Mutating a minibinder against a LytTR-type domain

The target was a bacterial HTH LytTR-type domain-containing protein.

Target sequence: MKVTIELESVKEPYAEIHAKEITEEITKAVSLLEGEYRESILAVERDEKYIILKPEEIYMVRVEKEKVVVYTTRDFYYARSRLYEMEQRLGKDFLRISKTTIVNLNQLDSVEPSFSGTMYLKLKNGCKDYISRKYLPQFKKYLGL

Starting binder sequence: SEEKRKRLIAKLMEVMKKNSGLDDEEIEEEVLAMLKYLKENRGIVPKGKVLEEEFLEVFEEFGIEVEVLQ

Predicted complex (target, then binder):
Amino acid sequence: MKVTIELESVKEPYAEIHAKEITEEITKAVSLLEGEYRESILAVERDEKYIILKPEEIYMVRVEKEKVVVYTTRDFYYARSRLYEMEQRLGKDFLRISKTTIVNLNQLDSVEPSFSGTMYLKLKNGCKDYISRKYLPQFKKYLGL
Amino acid sequence: SEEKRKRLIAKLMEVMKKNSGLDDEEIEEEVLAMLKYLKENRGIVPKGKVLEEEFLEVFEEFGIEVEVLQ
């Protein structure tokens, strides 16, 4: 890839990449120039406004009444993304615990056995849910249990 | 009474459905296990098993005594 650098009077640096196709090398370069943090932000909505959240602000994502609800420290928002898309975008610190729920492992407060033999978890903001039996082995593995 | 028990189960399942991402089969399994445990242990729940306040409210409505140990 040929690179040229031009000095000009601009408020902020900018870059253009001209290519036939997007390669892994180009993807890495774009990530470096934009900072990986742009891939780590999520647009959600409440009261007809779009709000930008970082993954560390998110505690739990759960499907409720056919809507994808995103819980933060004190509030909740709606996402237009499907649950599986949220799972992919949120990354390694988040874990799916059922067909409908994803939790932030960095925000885990406690885990206790349920009556049927699965687990009940609580997050630091008071969010709580049961871990579905199908997801329990995966959850235990991530926690080293 | 069986009818009272059916109403109890339905209310407990409704509470759990509002507070969890479990499907209906898993919710019923959890509710039945909870009721079995309470019956076998005379309504005593040891430290380390969590019983949410909303379940306690349902038990009180149905006249079921539950003691959660600290």
């Amino acid at each position: 890839m040929k690179v040229t650098i031009e000095l000009e009077s601009v408020k902020e640096p900018y870059a253009e990449i001209h290519a036939k196709e997007i390669t892994e090398e180009i993807t890495k370069a774009v990530s470096l120039l934009e900072g990986e943090y742009r891939e780590s932000i999520l647009a959600v909505e409440r009261d007809e406004k779009y709000i930008i959240l970082k993954p560390e602000e998110i505690y739990m994502v759960r499907v409720e009444k056919e809507k994808v609800v995103v819980y933060t420290t004190r509030d909740f928002y709606y996402a237009r993304s499907r649950l599986y898309e949220m799972e992919q975008r949120l990354g390694k610190d988040f874990l799916r615990i059922s067909k409908t729920t994803i939790v932030n492992l960095n925000q885990l407060d406690s885990v206790e056995p349920s009556f049927s033999g699965t687990m009940y978890l609580k997050l630091k903001n008071g969010c709580k849910d049961y871990i579905s039996r199908k997801y329990l082995p995966q959850f235990k593995k991530y926690l080293g249990l | 009474s069986e009818e009272k028990r059916k109403r109890l189960i339905a209310k407990l399942m409704e509470v759990m459905k509002k507070n969890s991402g479990l499907d209906d089969e898993e919710i019923e399994e959890e509710v039945l296990a909870m009721l079995k445990y309470l019956k076998e242990n005379r309504g005593i729940v040891p430290k380390g098993k969590v019983l949410e306040e909303e379940f306690l409210e349902v038990f009180e409505e149905f006249g079921i005594e539950v003691e959660v140990l600290q």

All structures and effects on binding described here were predicted by computation, and none was measured.

The first design changed the binder from Y to L at position 37 and E to S at position 52, and was predicted to be neutral. In helix 2, L37 still lay against target F115, while S52, in a loop, gave up a hydrogen bond to target Y120 and a salt bridge to K128. New contacts elsewhere may have compensated. The starting binder remained the reference, the best design so far and the basis for further mutations.

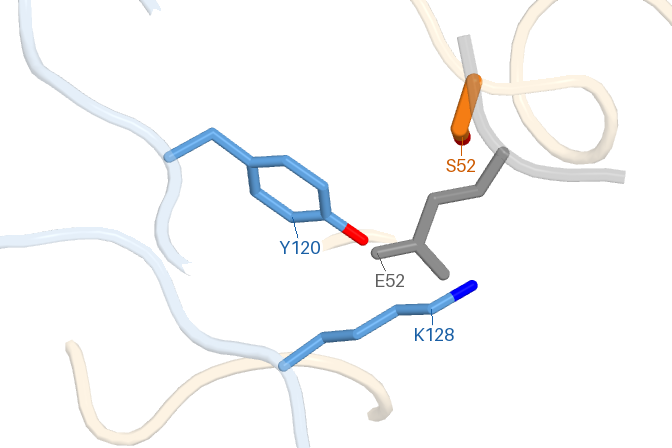
E to S at position 52 near target Y120 and K128, with the old side chain gray, the new one orange and target residues blue. Each close-up shows one of several predicted models, with close polar atoms joined by dashes; the discussion ignores those that don't recur across predictions.

Changing E to S at position 29 was predicted to be harmless. This helix 2 residue lost its salt bridge to target R133 and most of its contact with S116, suggesting that both were dispensable.

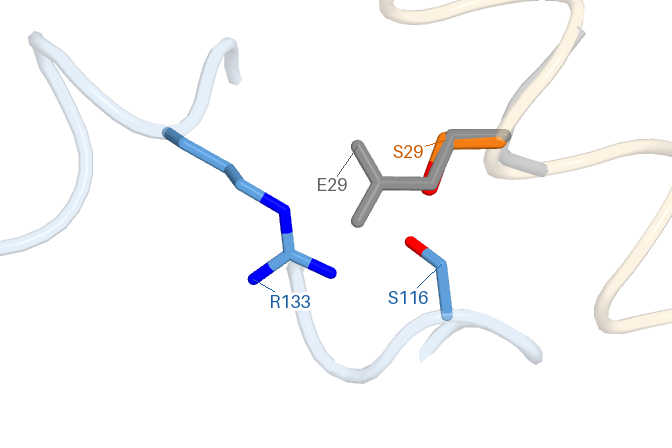
E to S at position 29, with target S116 and R133.

With S to W at position 20, the modelled interface deteriorated. The loop serine had rested against target Y130. The variant could not be placed reliably, so crowding by the bulky indole was only a possible explanation.

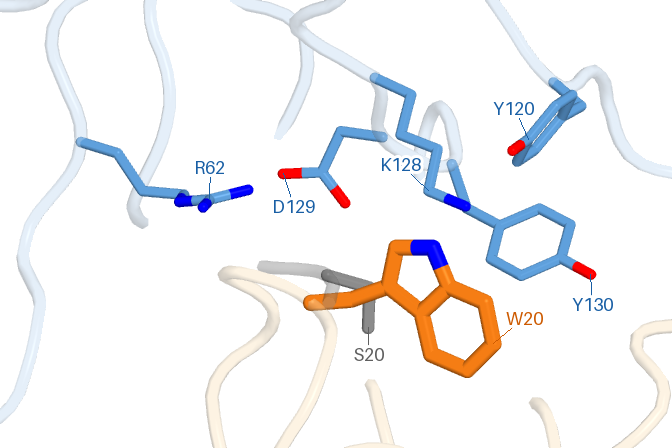
S to W at position 20, with target Y120, D129 and Y130.

The mutation E to M at position 30 was expected to reduce affinity. From helix 2, the glutamate had hydrogen bonded to target S114 and S116 and to the backbone of F115 and S116. Methionine kept only the packing against target Y130, which probably could not replace that polar network.

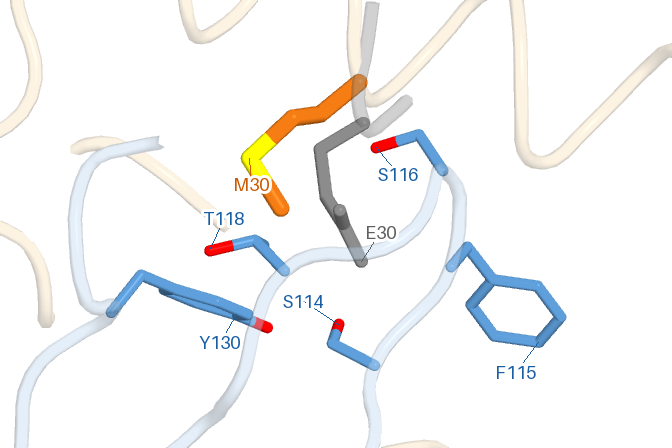
E to M at position 30, with target S114, F115, S116 and Y130.

A far poorer predicted binder came from M to F at position 34. The helix 2 methionine had packed against target F115. No dependable binding pose emerged for the variant, though a rigid ring may have fitted badly where a flexible chain had lain.

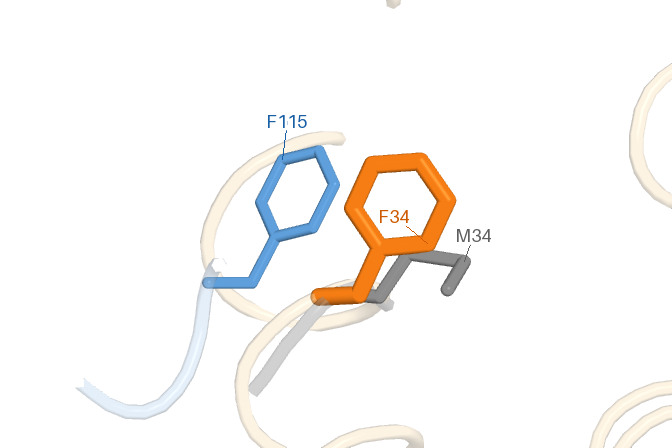
M to F at position 34 beside target F115, with the variant superimposed on the reference pose.

Combining E to D at position 29 with L to K at position 51 was predicted to be deleterious. D29 only grazed target R133. In the loop, K51 traded leucine's contact with target F115 for a salt bridge to E112 and contacts with P113 and Y120, while binder E30 also lost its hold on F115. Uncovering that ring may have outweighed the gains, although neither mutation was tested alone.

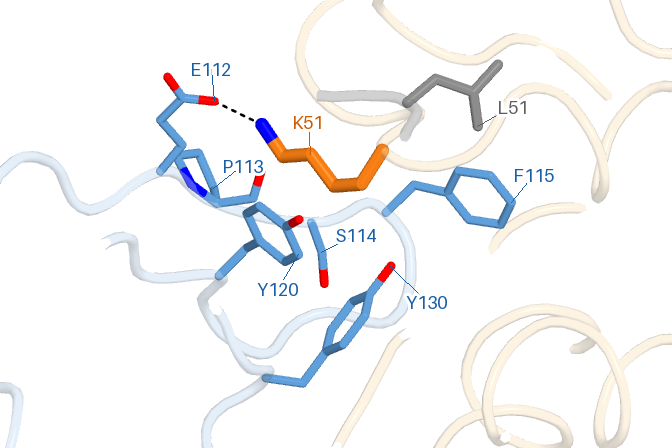
L to K at position 51, with target E112, P113, F115 and Y120.

The loop mutations G to R at position 21 and D to P at position 23 were together predicted to be harmful. R21 retained the backbone hydrogen bonds to target T100 and D129 but brought a positive charge near target R62. P23 touched target T100, having forfeited aspartate's salt bridge to K99. Either electrostatic change could have contributed.

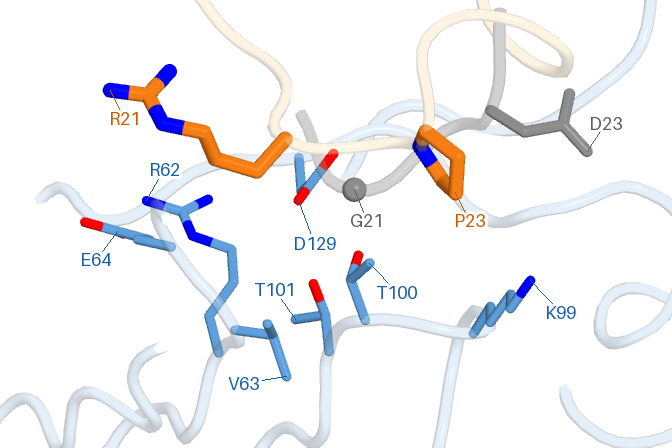
G to R at position 21 and D to P at position 23, with target R62, K99, T100 and D129.

Pairing S to H at position 20 with E to Q at position 52 left predicted affinity about the same. H20 hydrogen bonded to target D129 and Q52 to target Y130, but the salt bridge to K128 disappeared, as did the bond from binder G21 to target T100. Gains and losses may have cancelled.

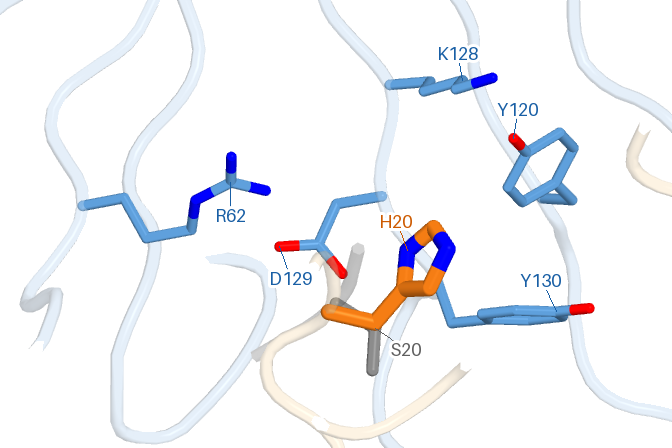
S to H at position 20, with target Y120, D129 and Y130.

With V to A at position 50, the modelled interface improved. The loop valine had touched target E112 and Y120. Alanine kept the Y120 contact and formed a main-chain hydrogen bond with target P113, while binder E52 gained a salt bridge to target K122. The smaller side chain perhaps let the loop settle more comfortably. This design became the reference.

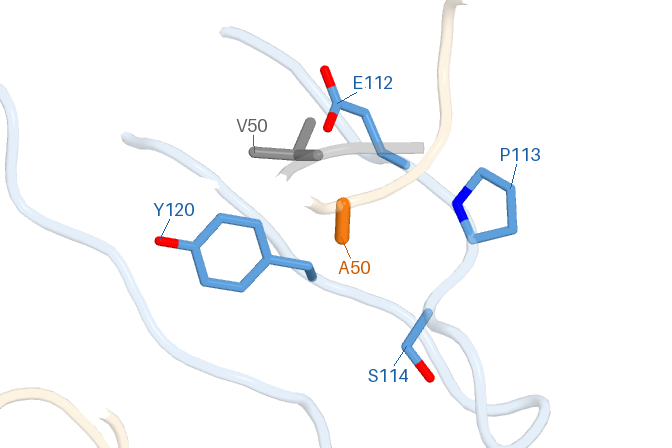
V to A at position 50, with target E112, P113 and Y120.

Next, E to M at position 52 was expected to enhance affinity. Salt bridges to target K122 and K128 gave way to packing against both Y120 and Y130, and binder E54 took over the pairing with K128. A flexible nonpolar chain plausibly suited the two aromatic rings better than a carboxylate did. M52 joined A50 in the reference.

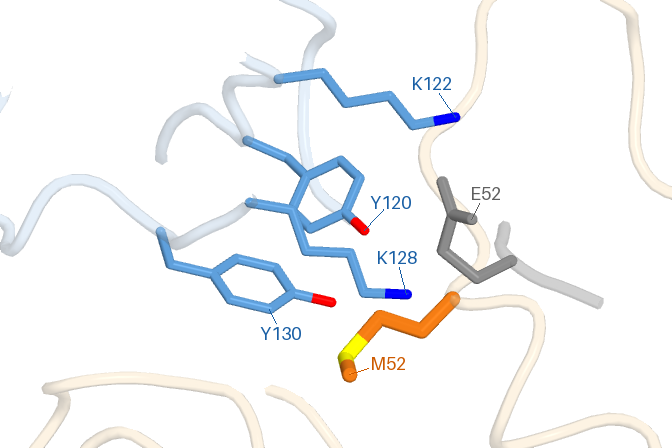
E to M at position 52, with target Y120, K122, K128 and Y130.

The mutation A to I at position 50 was predicted to be strongly deleterious. Isoleucine touched more of the target and made main-chain hydrogen bonds with both P113 and F115, so its own contacts did not explain the result. Its branched bulk may have shifted the binder, whose E54 lost the salt bridge to target K128.

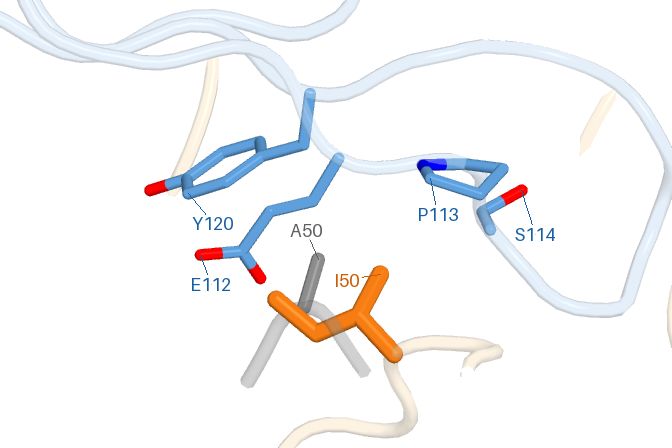
A to I at position 50, with target E112, P113, S114 and Y120.

Changing E to F at position 29 was predicted to be neutral. The ring lay against target S116, and removing the salt bridge to R133 again carried no evident cost. The reference was unchanged.

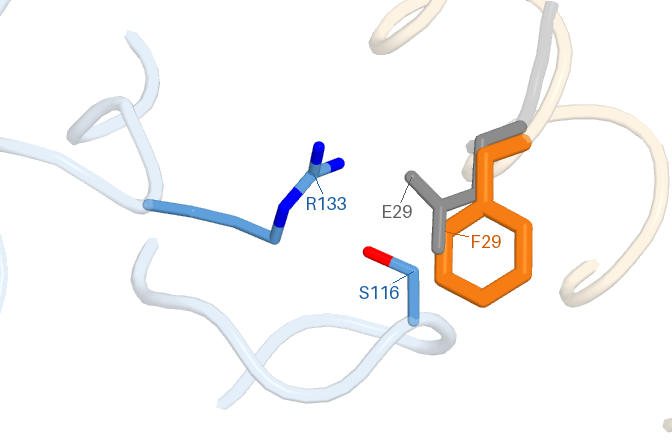
E to F at position 29, with target S116 and R133.

In helix 1, M to R at position 16 was expected to reduce affinity sharply. Both side chains packed against target Y130, so the contacts offered little explanation. Placing a charge in a partly buried, nonpolar setting may have been costly.

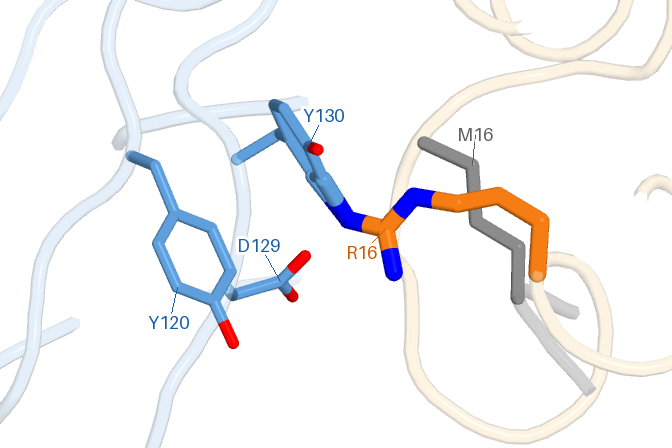
M to R at position 16, with target Y120, D129 and Y130.

When M to F at position 34 was combined with E to Y at position 54, the modelled interface deteriorated greatly. F34 touched target F115, but binder L51 no longer did, and binder G21 and A50 each lost a backbone hydrogen bond. In helix 3, Y54 made no lasting contact to replace the salt bridge to target K128. Crowding around F115 and the missing charge pair were both plausible causes.

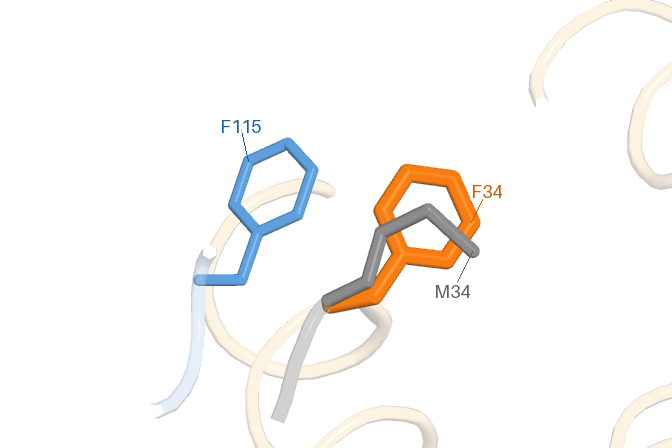
M to F at position 34, with target F115.

The design carrying M to F at position 16 and E to K at position 29 was a much poorer predicted binder. F16 still met target Y130, K29 scarcely reached target S116, and binder E30 lost its packing against F115. The earlier tolerance at position 29 cast suspicion on F16, though this design did not separate the two.

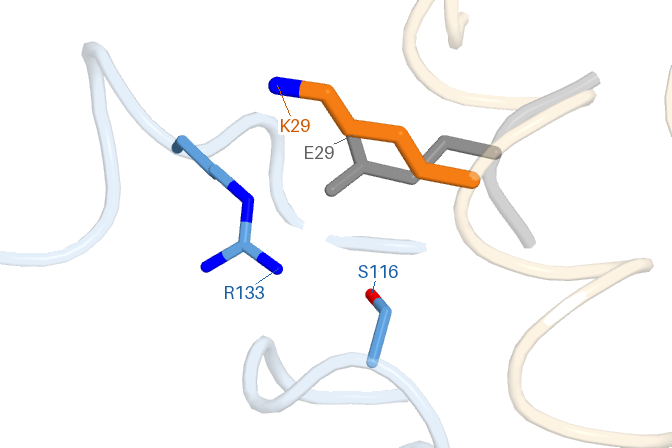
E to K at position 29, with target S116 and R133.

Together, E to K at position 29 and K to L at position 49 were predicted to be beneficial. K29 again made little contact. In the loop, L49 exchanged lysine's hydrogen bond to the target S114 backbone for packing along P113, S114 and F115, and binder V45 also reached F115. Broader nonpolar coverage was a plausible cause, but the gain could be assigned only to the pair. Both mutations entered the reference.

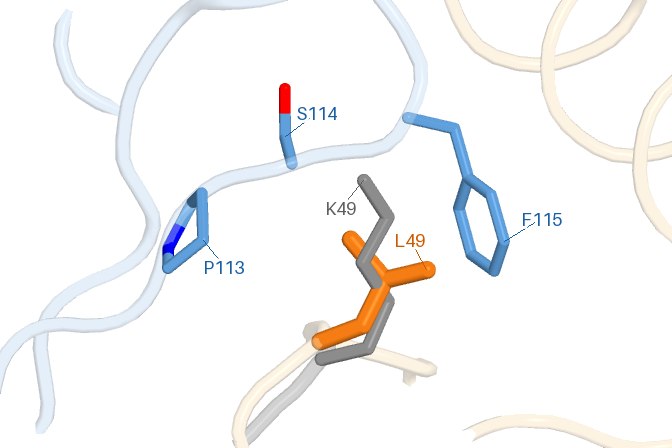
K to L at position 49, with target P113, S114 and F115.

Changing L to F at position 49 was predicted to be very harmful. Phenylalanine kept contact with target P113 and F115 but lost S114. That small difference hardly explained so large an effect, although a flat ring may have followed the surface less well than leucine.

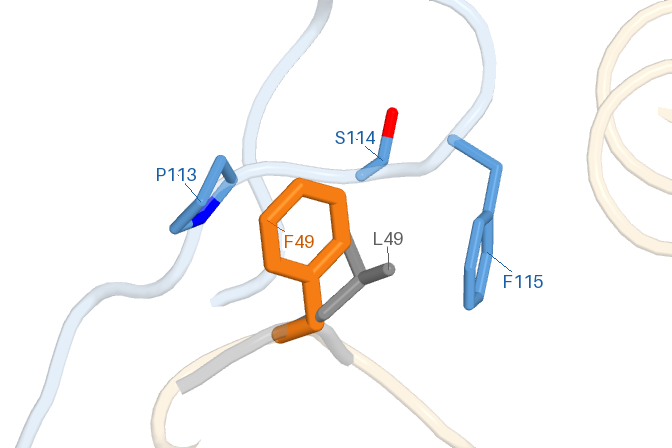
L to F at position 49, with target P113, S114 and F115.

The combination of M to Q at position 16 and E to L at position 54 was expected to reduce affinity greatly. Q16 added a hydrogen bond to target Y130, but L54 lost the salt bridge to K128 and only brushed Y120. Binder V45 and A50 also lost their target contacts, suggesting that one or both mutations had loosened the loop.

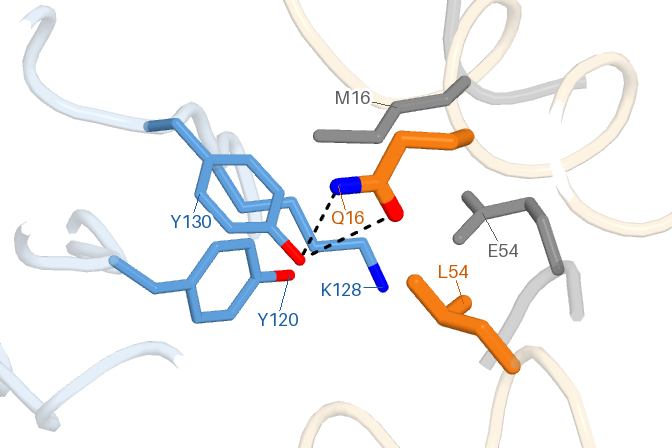
M to Q at position 16 and E to L at position 54, with target Y120, K128 and Y130.

The best design overall carried E to K at position 29, K to L at position 49, V to A at position 50 and E to M at position 52. It was a far better predicted binder than the starting design, and its interface was modelled with confidence.

Final binder sequence: SEEKRKRLIAKLMEVMKKNSGLDDEEIEKEVLAMLKYLKENRGIVPKGLALMEEFLEVFEEFGIEVEVLQ

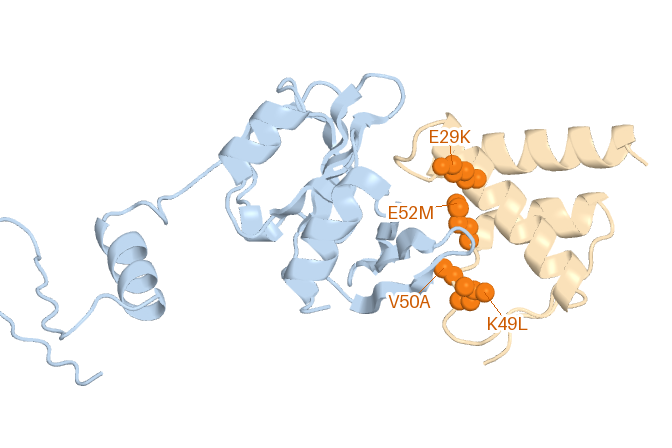
The final complex, with the target pale blue, the binder pale orange and side chains that differ from the start as orange spheres.

Against this target, the predictions favored well-fitted nonpolar cover for its aromatic residues F115, Y120 and Y130. Binder A33, M34, Y37, V45, L49 and L51 gathered around F115, M52 spanned the two tyrosines, and M16 lay against Y130. Methionine was preferred at positions 16, 34 and 52, leucine at 49 and a small alanine at 50.

The favored polar contacts centered on binder E30 and its hydrogen bonds to target S114 through S116. The best design also retained the links from binder G21 to target T100 and D129, from E26 to target S132 and R133, and from E54 to target K128, though their separate value was not established. Position 29 accepted varied side chains. The predictions argued against tryptophan at 20, phenylalanine at 34 or 49, isoleucine at 50 and arginine at 16, and, less certainly, against positive charges at 21 or 51. Additional contacts did not by themselves make a better predicted binder.